A binder to this site on the EthD protein of Caballeronia cordobensis must cover nonpolar helical side chains while accommodating nearby acidic residues and the polar backbone of a strand. All structures and binding effects described here are computed predictions, not measurements.

Target sequence: MKATYVKRIGLLRRKAGMSDQEFLDHWLNVHAELGRKLPKLRRYAVNFVDRTRFPQFGWDGFSELWFDSEEDLIASYGSAEANELMADVPNFTTEIAPLVALEFPVVGI

Starting minibinder, 91 residues: FSSPADRESFLKEMRETLAVLAKIRDKLKATGDHKQALADVLRYIIENVTKPRRAAALIKVAGEVLKAGGKLTADEIFEKYKKALEELLKQ

The predicted pose of the binder on its target:
Amino acid sequence: MKATYVKRIGLLRRKAGMSDQEFLDHWLNVHAELGRKLPKLRRYAVNFVDRTRFPQFGWDGFSELWFDSEEDLIASYGSAEANELMADVPNFTTEIAPLVALEFPVVGI
Amino acid sequence: FSSPADRESFLKEMRETLAVLAKIRDKLKATGDHKQALADVLRYIIENVTKPRRAAALIKVAGEVLKAGGKLTADEIFEKYKKALEELLKQ
Repeated sequence: MKATYVKRIGLLRRKAGMSDQEFLDHWLNVHAELGRKLPKLRRYAVNFVDRTRFPQFGWDGFSELWFDSEEDLIASYGSAEANELMADVPNFTTEIAPLVALEFPVVGI
Repeated sequence: FSSPADRESFLKEMRETLAVLAKIRDKLKATGDHKQALADVLRYIIENVTKPRRAAALIKVAGEVLKAGGKLTADEIFEKYKKALEELLKQ
């Protein structure tokens, strides 16, 4: 079984004082619009976590960004588009837990 | 900073980041491979940096280094990253 994509995942903690609506609105309507511009990006998803249901998890959600290879991911993050994207992160978050994963689809090829 | 513990945590993370960047600097000195050195810095940032202001500052410097096209020495590149991190401490 071989990996289809390399996936960058970022678990996010919201900036202090933001409501759920404020956090998700900024994430979807400002941040994700910058993220869609990343070169070589194949797929992009935002995952909001309901903290009232999962209080011990400690994160407000996570992003998923798909690339054909780790080389493409790294090159993408050297772009002007990545600079704009990363400059926005402090506007709505206080912490990122970064991950890079290999995706092996099991169902839905 | 909101507390002495927050400042100490920031300083510890900054020292760790500078140690990684110094290893990349030393490798760049030994190999002359500016393309690989930039890729090594970007990989470090996207896989390890948890503080948004620090990630943003480092990515901005990486873009400046890319634009320089190999015209900066390994020491000059390291100092650009170090200066950017030090500016975050003043805030």

Initially, binder helix 2 lies against target L73, I74, Y77 and G78, the following loop meets target E95 and I96, and helix 3 covers target N83, M86 and P90. Each variant carries replacements in the binder and is compared with its parent, the best design so far.

## K35E/E47D

K35E/E47D likely disfavors complex formation strongly. In helix 2, position 35 has no lasting target contact with either side chain. The shorter D47 loses packing against target V100 yet stays near the like charge of target E70, while binder A56 gains contact with target P90. Neither replacement can be blamed alone, and both are discarded.

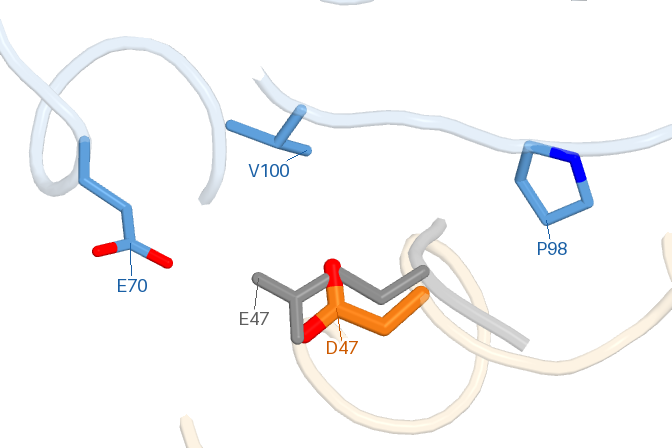
E47D near target E70, P98 and V100, with the old side chain gray, the new one orange and target residues blue. Dashes in these pictures mark polar contacts in a single prediction; the text goes by what most predictions agree on, which may be fewer bonds.

## L66F

For L66F, the prediction is weaker binding than the parent's. L66 in helix 3 only grazes target G78, and phenylalanine keeps no steady contact, suggesting that the ring finds no useful surface there.

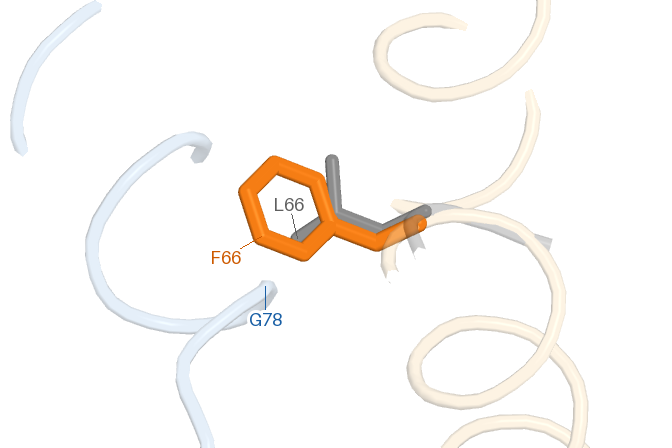
L66F beside target G78.

## I59E

When I59E is introduced into the parent, predicted binding declines sharply. I59 in helix 3 rests against target N83 and M86, whereas the variant cannot be placed reliably. Partly burying a carboxylate beside methionine is a plausible cost.

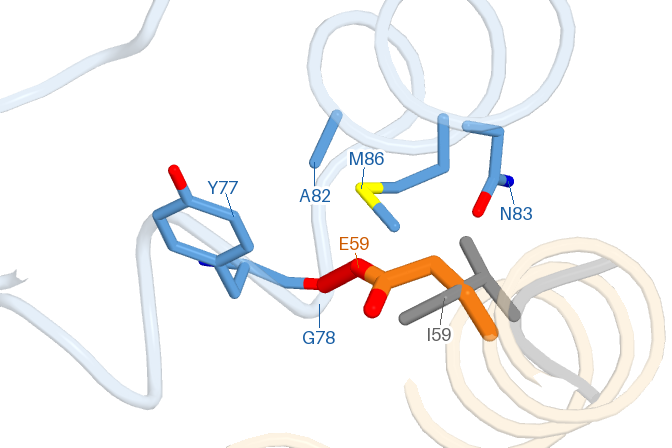
I59E with target Y77, G78, A82, N83 and M86.

## K51H/R53V

The K51H/R53V variant should bind much less avidly than the parent. Loop residue K51 originally forms a salt bridge with target E95, and R53 in helix 3 lies against target P90. No dependable bound arrangement emerges for the variant. Histidine, usually neutral, would probably forfeit the salt bridge, but the valine may also contribute.

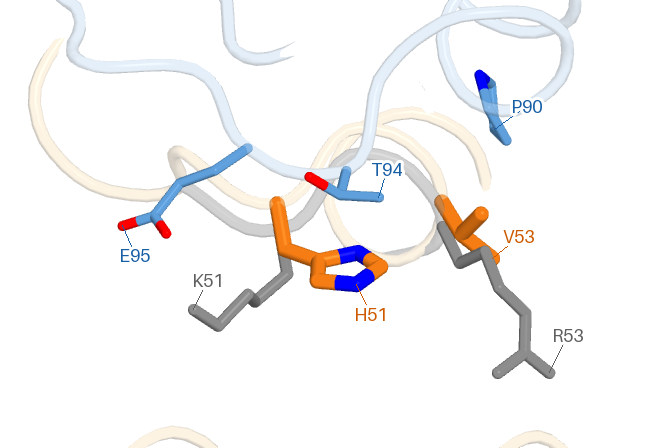
K51H/R53V laid onto the parent's pose, with target P90, T94 and E95.

## L42R/K51L

The L42R/K51L variant is expected to lose substantial affinity. In the parent, L42 of helix 2 covers target I74, Y77 and G78, and K51 pairs with target E95. The variant's placement is uncertain. Adding charge to a nonpolar patch and removing it from a salt bridge could both be costly.

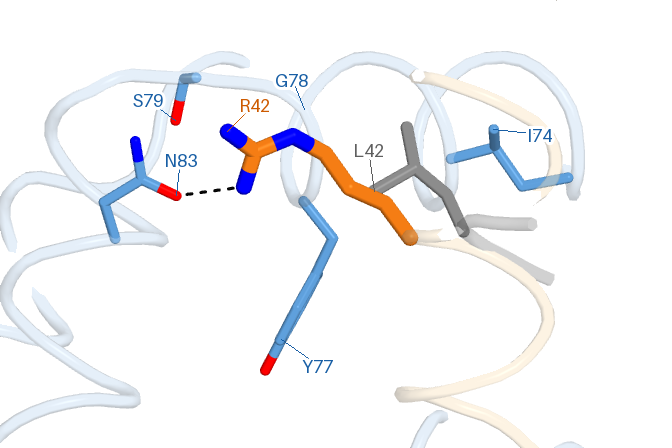
L42R with target I74, Y77, G78, S79 and N83.

## I46Y/L66S

Compared with the parent, I46Y/L66S produces much looser predicted binding. I46 in helix 2 nestles against target L73, I74 and Y77, while L66 merely brushes target G78. The variant yields no trustworthy complex. Tyrosine may crowd the patch, although its effect is not separated from that of serine.

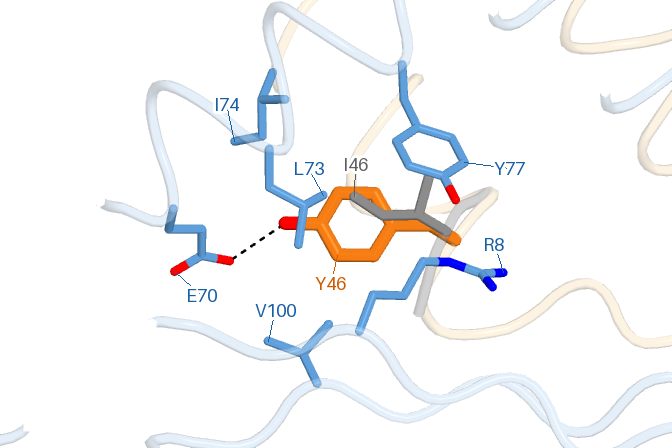
I46Y with target R8, E70, L73, I74, Y77 and V100.

## I46M

I46M likely disfavors complex formation by a wide margin. Methionine touches target L73, I74 and Y77 just as isoleucine does, so the contacts do not explain the loss. The patch may prefer a compact, branched side chain to a flexible one. The starting design remains the parent.

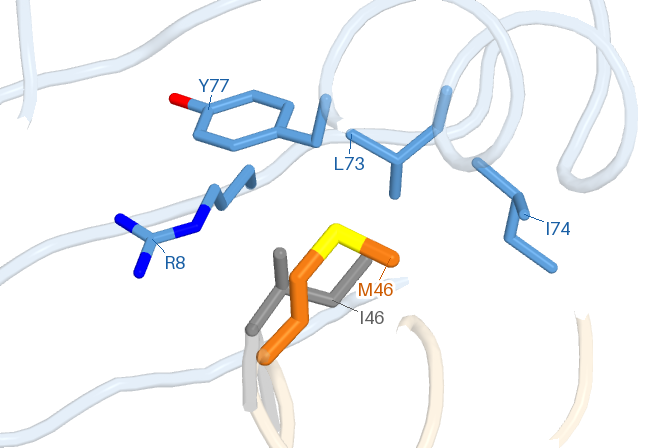
I46M with target R8, L73, I74 and Y77.

## A37S/I59T

For A37S/I59T, the prediction is improved binding. Position 37 in helix 2 has no stable target contact before or after. T59 keeps contact with target M86 but not N83, and binder A56 now meets target P90. Threonine, branched and uncharged, may suit this partly polar surface where glutamate does not, though neither replacement is tested alone. Both are carried forward.

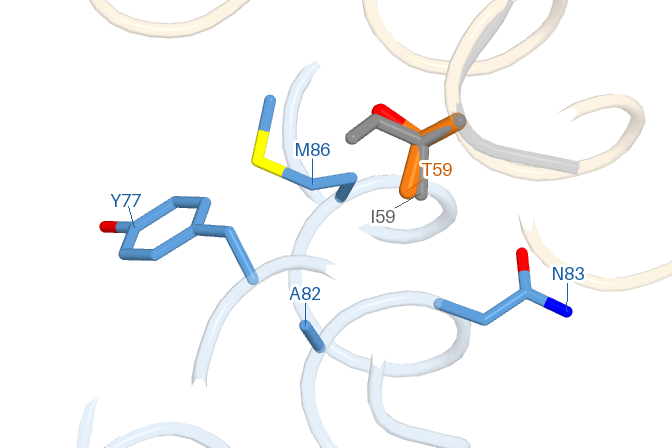
I59T with target Y77, A82, N83 and M86.

## A39S/R53H

When A39S/R53H enters the new parent, computed binding declines. Position 39 in helix 2 still skims target I74, and H53 lies against target P90 as arginine does. These similar contacts leave the decline unexplained, and the pair is dropped.

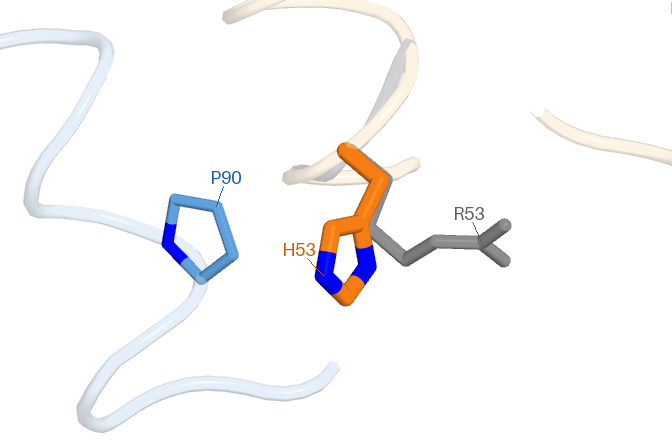
R53H beside target P90.

## A56D

The A56D variant should bind far less avidly than the parent. The methyl group of A56 in helix 3 sits against target P90; with aspartate, no reliable complex is obtained. The proline ring probably offers nothing to compensate a carboxylate for lost water.

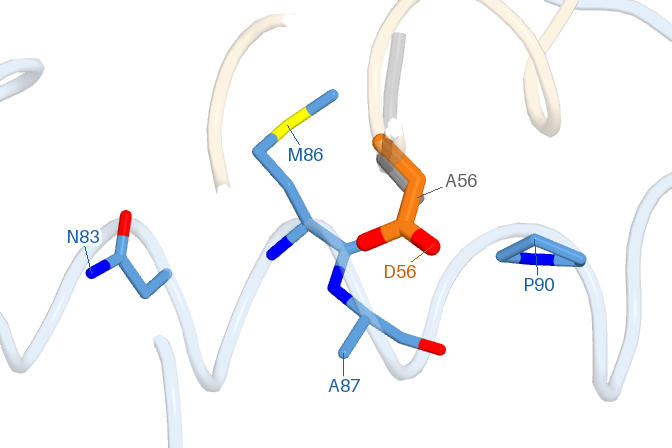
A56D with target N83, M86, A87 and P90.

## N48H/L66K

The N48H/L66K variant is predicted to gain affinity. Position 48 in helix 2 stays in marginal contact with target P98. K66 turns leucine's glancing contact with target G78 into a hydrogen bond to its backbone. Lysine supplies a donor that leucine and phenylalanine side chains lack, which could explain the gain, although H48 may share in it. Both replacements join the parent.

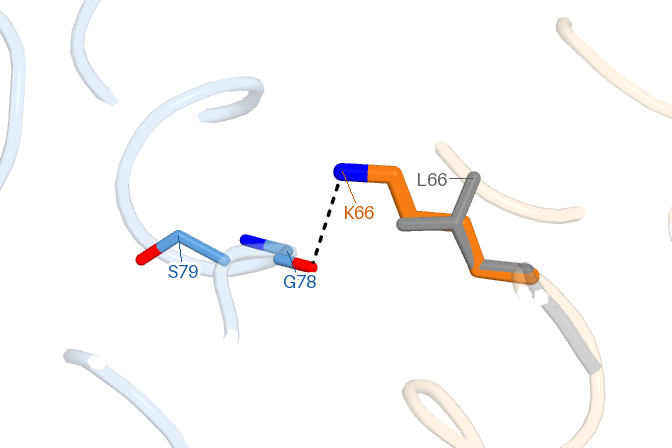
L66K with target G78 and S79.

## E47D

Compared with the parent, E47D produces looser modelled binding. Glutamate sits near the like charge of target E70; aspartate here avoids that encounter but only brushes target P98 and V100. Relieving the apparent repulsion brings no net benefit, for reasons the contacts leave unclear. E47 stays.

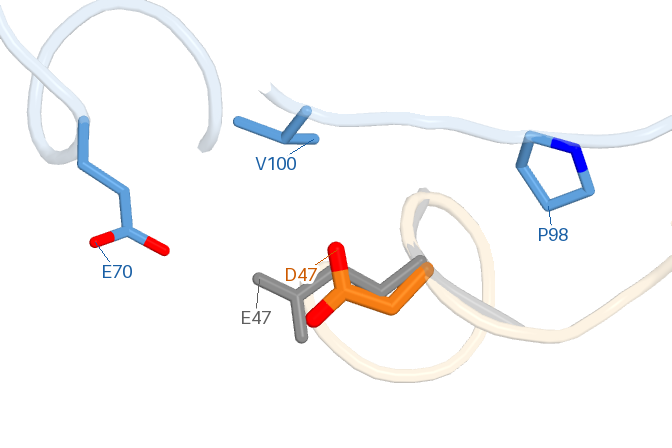
E47D with target E70, P98 and V100.

## G63L

G63L likely favors complex formation. G63 in helix 3 hardly reaches target N83, whereas leucine packs against both target A80 and N83. Binder K51 adds packing with target E95, while binder T59 loses a contact with target N83 that has reappeared in the parent. Leucine plausibly fills vacant space and steadies the helix, and it is retained.

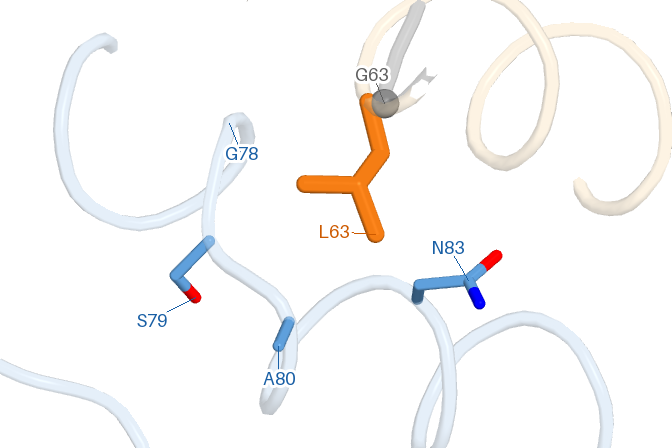
G63L with target G78, S79, A80 and N83.

## A56R

For A56R, the prediction is weakened binding. Arginine extends alanine's contact with target P90 to target M86 and A87. Target N83 also gains packing from binder T59 and a backbone hydrogen bond from binder K60. The added contacts do not account for the loss; as with aspartate, confining a larger, charged group may be costly. A56 stays.

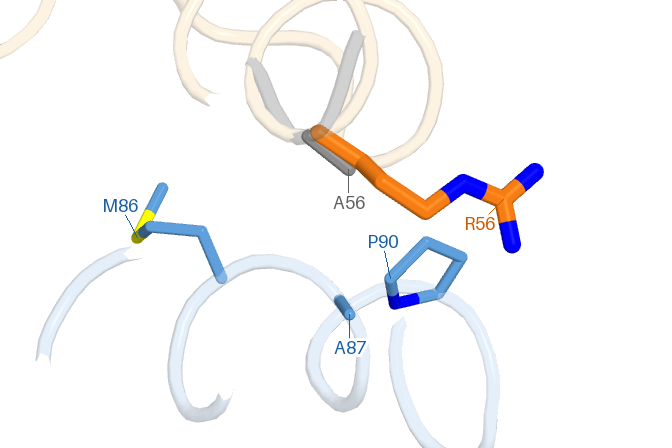
A56R with target M86, A87 and P90.

## R54I

When R54I is introduced into the parent, predicted binding improves. Neither side chain at this helix 3 position holds a target contact, although binder T59 regains packing with target N83. The effect is presumably indirect, perhaps through the seating of the helix. I54 is carried forward.

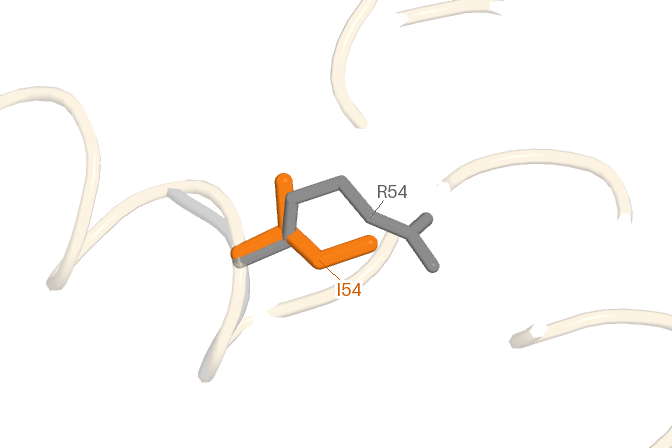
R54I, with no target residue close enough to draw.

## L42V/R43Y

The L42V/R43Y variant should bind less avidly than the parent. In helix 2, the shorter V42 keeps target I74 and Y77 but loses target G78. Y43 still meets target I74, but exchanges arginine's salt bridge with target E70 for simple packing. Either loss could matter, and the pair is discarded.

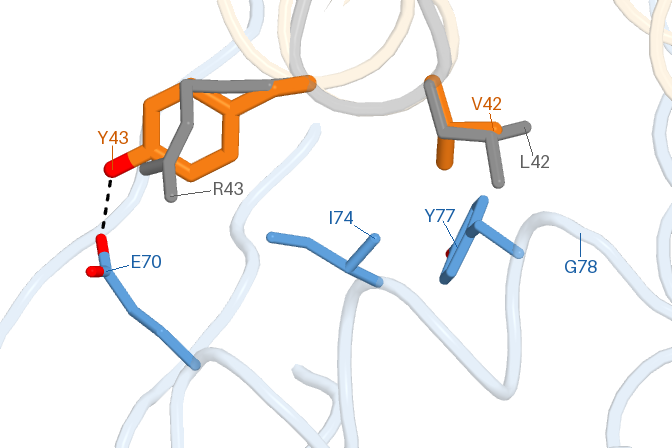
L42V/R43Y with target E70, I74, Y77 and G78.

## Final design and site preferences

The best design carries A37S/N48H/R54I/I59T/G63L/L66K. It is predicted to bind far better than the starting design, and its interface is modelled with confidence.

Final sequence: FSSPADRESFLKEMRETLAVLAKIRDKLKATGDHKQSLADVLRYIIEHVTKPRIAAALTKVALEVKKAGGKLTADEIFEKYKKALEELLKQ

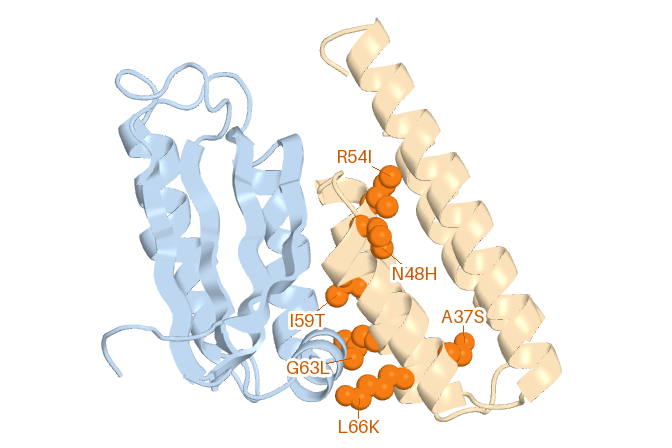
The final complex, with the target pale blue, the binder pale orange and side chains that differ from the start as orange spheres.

The predictions favor branched aliphatic side chains at binder L42 and I46, over target I74 and Y77, flanked by positive charges at binder R43 and K51 that pair with target E70 and E95, respectively. Binder T50 hydrogen bonds backbone to backbone with target I96, and binder P52 packs against the adjoining surface, though neither is varied.

Along helix 3, they favor binder R53 and a small A56 against target P90, an uncharged T59 beside target M86, a nonpolar L63 over target A80 and N83, and a hydrogen bond donor, K66, at target G78. Support for T59 and K66 comes only from paired replacements, whereas L63 and the noncontacting I54 each help alone.

The predictions argue against charge at binder position 56, glutamate at 59, methionine at 46, aspartate at 47 and phenylalanine at 66. Less directly, they also argue against tyrosine at 46, replacing L42 or sacrificing either salt bridge. Additional contacts alone do not ensure better predicted binding.